A tyrosine on a loop of the target, a peptidyl-prolyl cis-trans isomerase from Euryarchaeota, lay beside a cluster of aromatic and aliphatic side chains at the site addressed by this nanobody.

Target sequence: MIKKGDKVKVHYIGRLVNGEIFDTSMEDVAKEEGIYNPERVYEPIEFVVGEGALIEGFEEAVIGMDIGEEKTVTIPPEKAYGERNEMLVQKVPLSAFEGADFEPEEGMMILAEGIPARITEVTDEYVTLDFNHELAGEDLVFTIIVVGKEDNE

Starting nanobody: QVQLVESGGGLVQAGGSLRLSCAASGYTFDIYTIGWFRQAPGKEREGVAAMFIENGLPLYADSVKGRFTISRDKGKNTVYLQMDSLKPEDTATYYCAAELESRGLERYEQWGQGTQVTVSS

Folding the sequences together gives this model.
């Protein structure tokens, strides 16, 4: 059974609670789910349990697992990517878009001075830009598969 | 691990100035944003100013625009908050906070211990 201090190799599939995949270490899953990146090396991740290299909820979930075991857990934001940062949500005047070759729309991804932002609200006066990481504030559903381990004996 | 150390707080008269510093050490190449929040007793913590480390783009709360300026040292993850034209309403504990950027399994917030700013009338 995996314990704190063990060096482990795991595969994972990360999903939002609505089932949408956001990341995986498995090439076949990435291709099947339409998120395949040919420049990425798909292989098990390797880490020492309890060193804080990964999100807290993921490290906690592997404790007590055996090699070859598969486990699905839901990790709350406080044990994952944290809550949303209010300073990264900015309202800008609608007039800032008067020179743009597009009309701002809710849900649109744009580059604001070279930084990616999601438009979350458009009103007669303002456009709200959200610079938060896409996973901030989200519960995350991870399927974890233990591939191997080295004991800390 | 990123450690955040604030300095520069103190007591100042209304209309005066203070400069806060936040030094980040550890895994500084992973910082997405670094900035300042504040909390007065009995109030919710609120954002003051933040900066994207990649390009230095500043963000400000409306209540401090034109009075506060966030800046950084070249080549270091040290961020400054220049606070001018201070008002009693600016009295609060000021916290440095960083948001780290990582692969899909790593990302977390780090907070300093806070520094007290008191603005007397």
């Amino acid at each position: 059974m995996i314990k704190k201090g063990d060096k482990v190799k795991v595969h994972y599939i990360g999903r939002l609670v609505n089932g949408e995949i956001f990341d995986t270490s498995m090439e076949d899953v990435a291709k099947e789910e339409g998120i395949y990146n040919p420049e990425r090396v798909y292989e098990p991740i390797e880490f020492v349990v309890g060193e804080g290299a990964l999100i807290e909820g993921f490290e906690e979930a592997v404790i007590g697992m055996d090699i070859g075991e598969e486990k699905t857990v839901t990790i709350p934001p406080e044990k994952a990517y944290g809550e949303r940062n209010e300073m990264l949500v900015q309202k800008v005047p609608l007039s800032a878009f008067e020179g743009a070759d597009f009309e701002p729309e809710e849900g649109m991804m744009i580059l604001a001075e070279g930084i990616p932002a999601r438009i979350t609200e458009v009103t007669d006066e303002y456009v709200t830009l959200d610079f938060n990481h896409e996973l901030a504030g989200e519960d995350l559903v991870f399927t974890i598969i233990v591939v191997g381990k080295e004991d800390n004996e | 691990q990123v450690q955040l150390v604030e300095s520069g707080g103190g007591l100042v008269q209304a209309g005066g100035s203070l400069r806060l510093s936040c030094a980040a050490s550890g895994y500084t190449f992973d910082i997405y944003t670094i900035g300042w929040f504040r909390q007065a007793p009995g109030k919710e913590r609120e954002g003051v100013a933040a900066m994207f480390i990649e390009n230095g783009l500043p963000l400000y709360a409306d209540s401090v625009k034109g009075r506060f300026t966030i800046s950084r040292d070249k080549g270091k993850n040290t961020v400054y908050l220049q606070m001018d034209s201070l008002k009693p309403e600016d009295t609060a504990t000021y916290y440095c906070a960083a948001e780290l950027e990582s692969r899909g399994l790593e990302r977390y917030e780090q907070w300093g211990q806070g520094t007290q700013v008191t603005v007397s009338s």

Numbering runs sequentially along each chain, without an antibody scheme. The tyrosine was Tyr81, which hydrogen-bonded to the backbone of the binder's Gly104. Next along CDR3, Leu105 lay against the target's Tyr12, Ile45, Leu54, Phe58 and Phe142, while CDR2 covered a second patch around target Leu88, Ile115 and Phe131. All structures and binding changes described here were computed, and none was observed experimentally.

## Design 1

In a word, the prediction for G104P with E106G was neutral. In CDR3, Pro104 gave up glycine's backbone hydrogen bond to target Tyr81, and position 106 only grazed the target before and after. That bond seemed dispensable, and the starting design remained the incumbent.

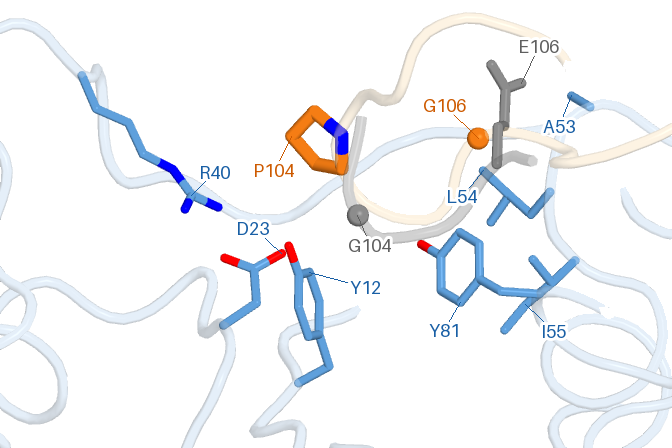
G104P and E106G near target Tyr12, Asp23, Leu54 and Tyr81, with old side chains gray, new ones orange and target residues blue. In every panel, a dashed line is a polar contact in that particular model; the description keeps to bonds found in a majority of the models.

## Design 2

The E106G and E109M mutant was expected to bind about as avidly as the incumbent. Neither CDR3 position made substantial contact. The pose shifted, separating binder Gly104 from target Tyr81 and binder Leu105 from target Tyr12 and Phe58, at no apparent cost. The incumbent stayed.

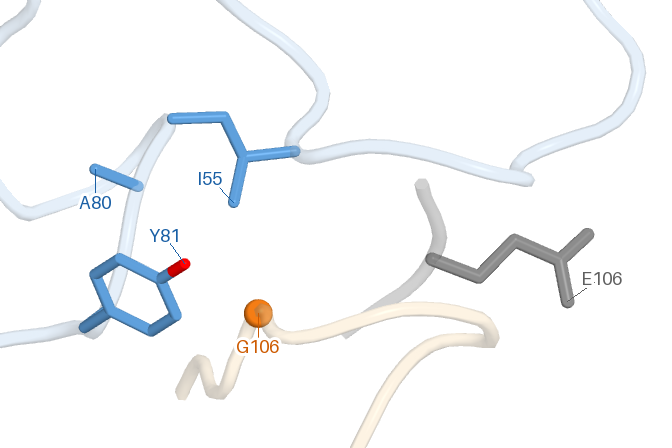
E106G near target Ile55, Ala80 and Tyr81, with the old binder laid onto the new pose.

## Design 3

F52I with L57P made the modelled binder less sticky. In CDR2, Phe52 had rested on target Leu88, Ile115 and Phe131, while Leu57 merely brushed Glu113. No reliable pose emerged, so either the lost ring or proline's backbone constraint could have been responsible.

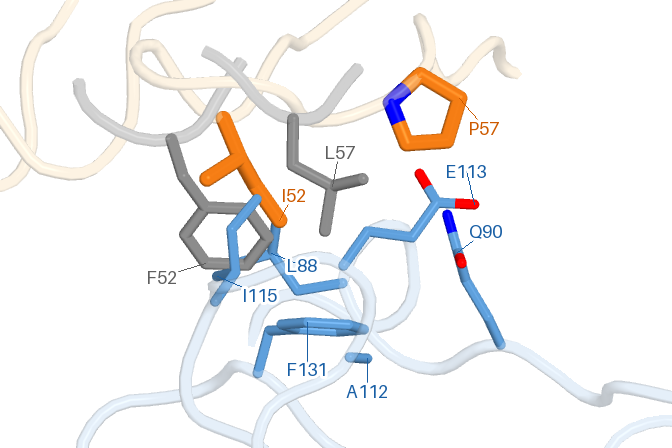
F52I and L57P near target Leu88, Glu113, Ile115 and Phe131.

## Design 4

T33D with E99S was a predicted regression from the incumbent. Thr33 in CDR1 and Glu99 in CDR3 had both lightly touched target Leu88. A carboxylate might sit poorly beside that leucine, but the variant could not be placed with confidence.

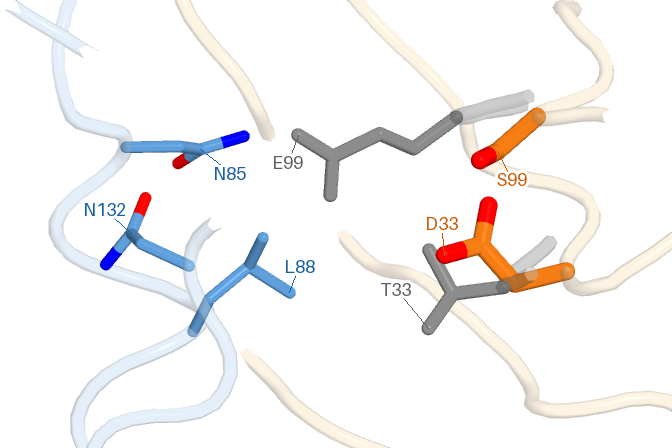
T33D and E99S near target Asn85, Leu88 and Asn132.

## Design 5

Computed binding after F52Q and E99M was far worse than the incumbent's. Glutamine put a polar amide where Phe52 had covered hydrophobic target residues, and methionine replaced a marginal contact. The pose was again uncertain, so a need for the ring was only an inference.

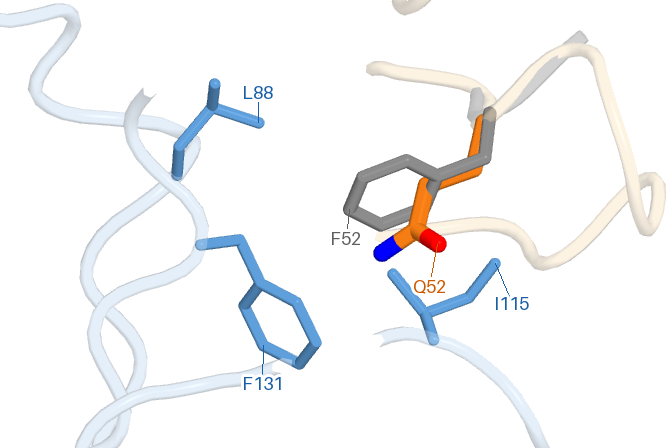
F52Q near target Leu88, Ile115 and Phe131, with the variant laid onto the earlier pose.

## Design 6

The one-word forecast for L105P with R107K was better. Pro105 kept the contacts with target Tyr12, Phe58 and Phe142 and the backbone bond to Ile55, but released Ile45 and Leu54. Where Arg107 had hardly touched, Lys107 packed on target Leu54 and bonded backbone to backbone with Ala53.

Nearby, the binder's Ser102 gained a backbone bond to target His133, and its Arg103 and Gly104 engaged target Asp23. Proline may have set the loop in a more favorable shape, though the replacements were not separated. This design became the incumbent.

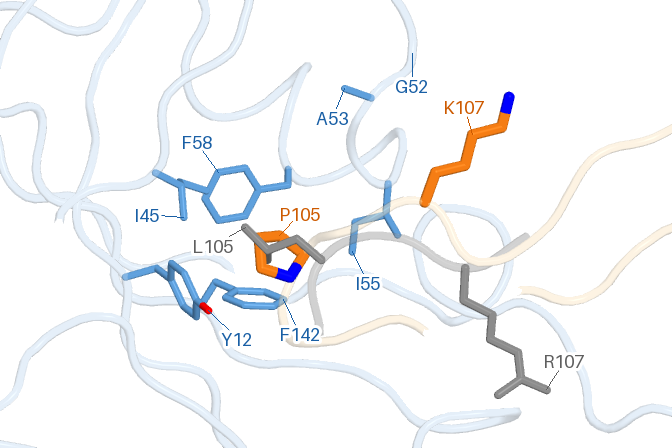
L105P and R107K near target Tyr12, Ala53, Ile55, Phe58 and Phe142.

## Design 7

The E54D and L59A mutant was predicted to bind less avidly than the incumbent. Both CDR2 side chains were shortened: Asp54 no longer reached target Ile115, and Ala59 touched Met87 instead of Leu88 and Gln90. Binder Ser102 also lost its bond to target His133. Thinner packing was a plausible cause.

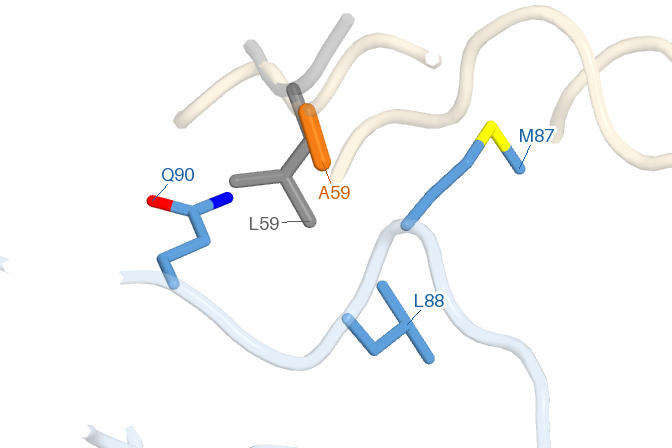
L59A near target Met87, Leu88 and Gln90.

## Design 8

L57I with S102D left the binder much less sticky in the model. Ile57 gained packing on target Glu113, but Asp102, although still bonded to His133, came off Tyr81. Binder Glu54 and Arg103 also lost their packing. A charge beside the tyrosine ring may have been unwelcome.

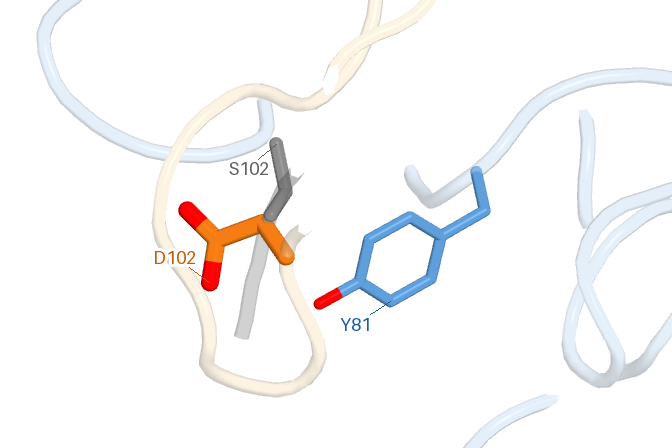
S102D beside target Tyr81.

## Design 9

P105L with Y108R marked a computed step back from the incumbent. Leucine touched more of the hydrophobic cluster, yet the loop's links to target Asp23 and His133 vanished. Tyr108 had lain along target Ala80, Tyr81 and Gly82, hydrogen-bonding to the Gly82 backbone, whereas arginine kept only Tyr81. Either replacement could have carried the cost.

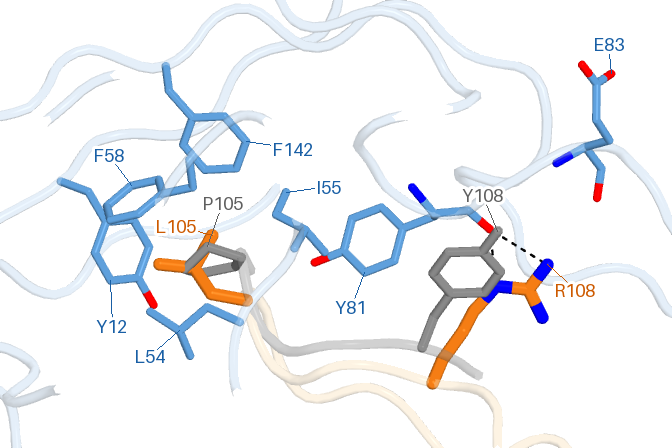
P105L and Y108R near target Tyr12, Leu54, Phe58, Tyr81 and Phe142.

## Design 10

Predicted binding after E106W and K107I was on par with the incumbent's. Trp106 added packing on target Ile45, Ala53 and Leu54, and Ile107 preserved the backbone bond to Ala53, which needs no particular side chain. The extra contact brought no evident benefit, and the incumbent stayed.

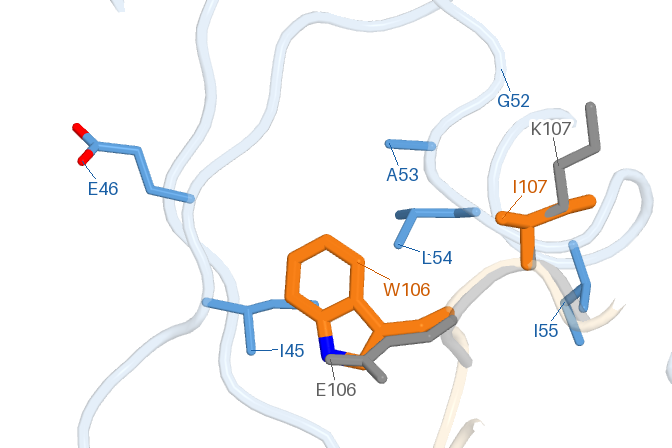
E106W and K107I near target Ile45, Ala53, Leu54 and Ile55.

## Design 11

Put briefly, P105F with Y108V was predicted to be far worse. Phe105 contacted the cluster broadly, while Val108 kept Tyr81 but lost target Ala80 and Gly82. As with leucine, binder Arg103 and Gly104 left target Asp23, suggesting that bulk at 105 displaced the loop, although Tyr108 was removed both times.

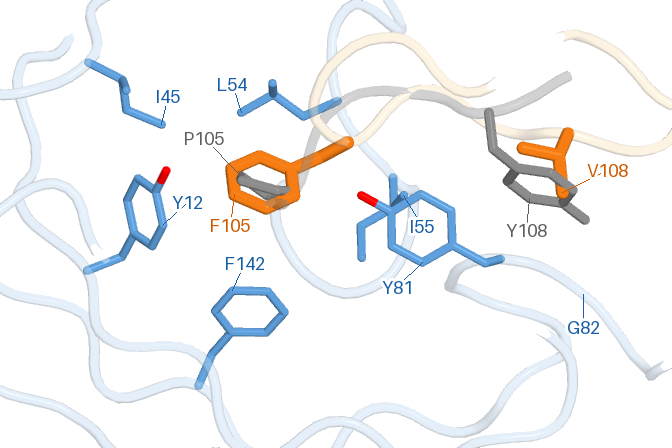
P105F and Y108V near target Tyr12, Ile45, Tyr81, Gly82 and Phe142.

## Design 12

The N55R and S102A mutant was expected to bind far more avidly than the incumbent. In CDR2, Arg55 stayed on target Ile115 but dropped asparagine's bond to the Glu113 backbone. Ala102 kept Tyr81 without the bond to His133, a target residue on which binder Tyr108 now packed. Binder Tyr32 and Glu54 lost contacts.

The contacts did not explain so large a gain. Arginine may have suited the target's acidic surface, or alanine the face of Tyr81. This design became the incumbent.

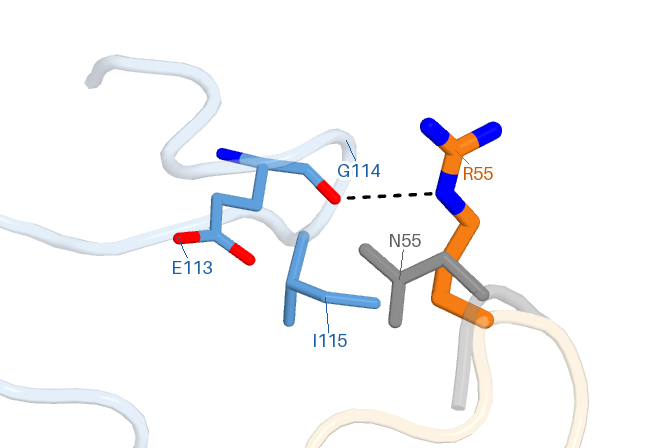
N55R near target Glu113, Gly114 and Ile115.

## Design 13

R55H with K107Y rendered the modelled binder far less sticky. His55 added hydrogen bonds to the target backbone at Glu113 and Gly114, and Tyr107 kept lysine's contacts, so nothing visible accounted for the drop. Both replacements removed positive charge, which might have mattered against an acidic target.

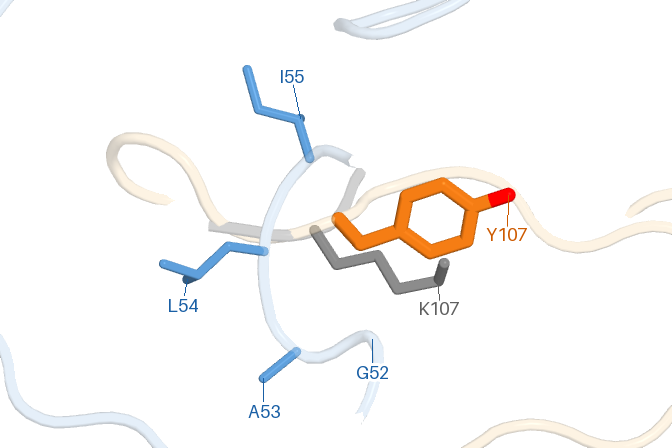
K107Y near target Gly52, Ala53, Leu54 and Ile55.

## Design 14

T33L with P58T was a predicted improvement on the incumbent. Thr33 had made no steady contact, whereas Leu33 reached target Leu88, a natural hydrophobic pairing. Position 58 stayed off the target, but removing its proline may have freed CDR2, since binder Leu57 now packed on target Ile115 and Phe131. Both replacements were carried forward.

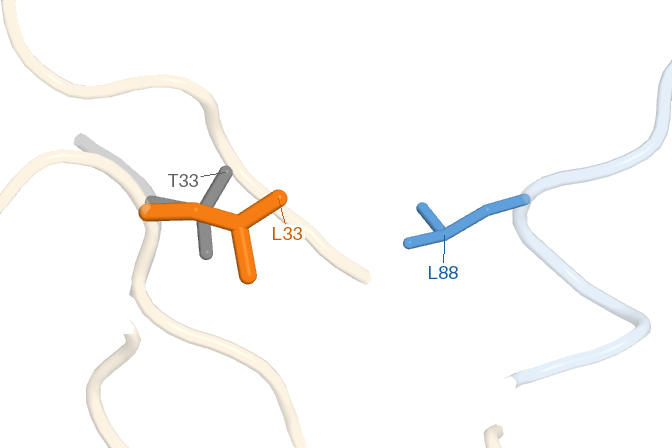
T33L beside target Leu88.

## Design 15

Computed binding after A102M and E106W was far worse than the incumbent's. Met102 lost alanine's contact with target Tyr81, while Trp106 packed on Ile45, Phe47, Ala53 and Leu54. Binder Leu33 and Arg103 also lost their packing. Tryptophan had been tolerated in design 10, so methionine's bulk was the likelier cause.

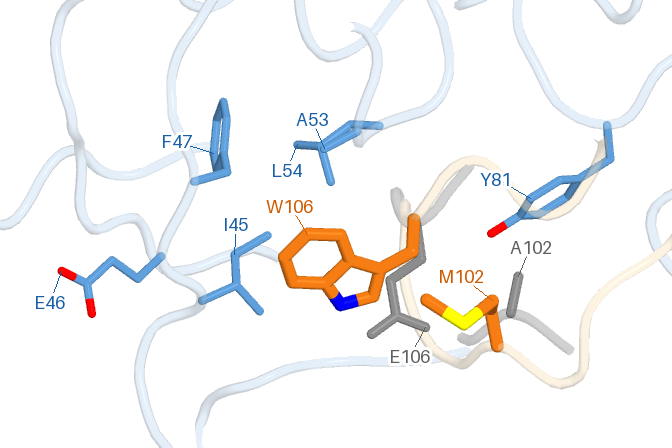
A102M and E106W near target Ile45, Phe47, Leu54 and Tyr81.

## Design 16

The forecast for F52L with R103S was, in short, far worse. Leu52 retained target Ile115 but lost Phe131. Arg103 had packed on target Asp23 and Arg40, despite sharing the latter's charge, and serine only skimmed Tyr81. Both patches were thinned at once, and the incumbent stayed.

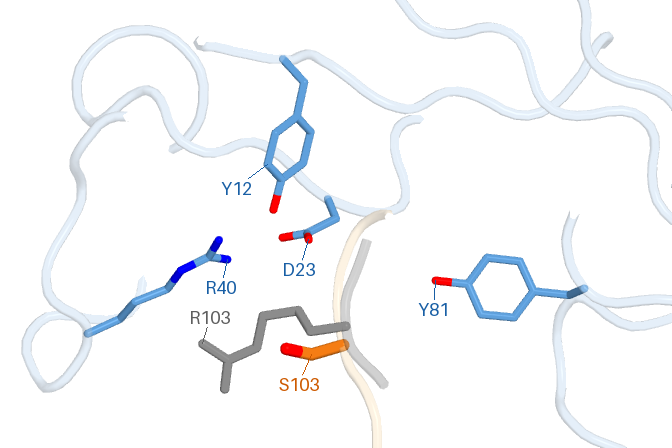
R103S near target Tyr12, Asp23, Arg40 and Tyr81.

## What the predictions favored

Design 14 was the overall best, carrying T33L, N55R, P58T, S102A, L105P and R107K. It had a confidently modelled interface and was predicted to bind far better than the start.

Final nanobody: QVQLVESGGGLVQAGGSLRLSCAASGYTFDIYLIGWFRQAPGKEREGVAAMFIERGLTLYADSVKGRFTISRDKGKNTVYLQMDSLKPEDTATYYCAAELEARGPEKYEQWGQGTQVTVSS

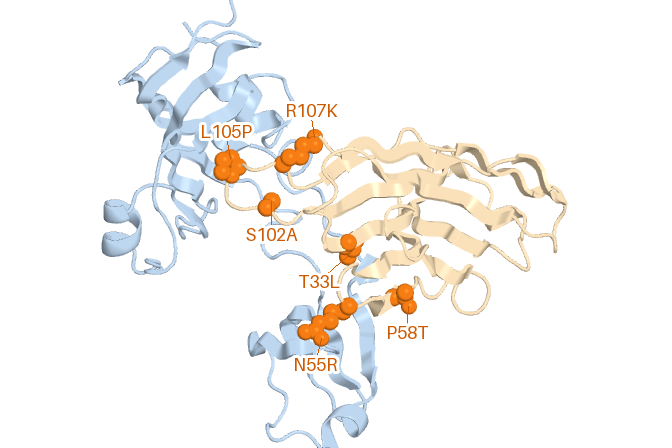
The final complex, with the target pale blue, the binder pale orange and side chains that differ from the start as orange spheres.

Replacements always came in pairs, so these preferences are inferences. In CDR3, the predictions favored a compact Pro105 against the target's aromatic cluster, backbone bonds to target Ala53, Ile55 and Asp23, a long basic Arg103 beside that aspartate, and a small Ala102 and aromatic Tyr108 on target Tyr81. On the second patch, they favored hydrophobic cover of target Leu88, Ile115 and Phe131 by the binder's Leu33, Phe52, Leu57 and Leu59, with Arg55 alongside.

Binder position 106 appeared permissive. The predictions argued against acid or bulk at 102, larger residues at 105, shortening Leu59, and giving up the rings at 52 and 108 or the arginines at 55 and 103. Added contacts alone were a poor guide to predicted binding.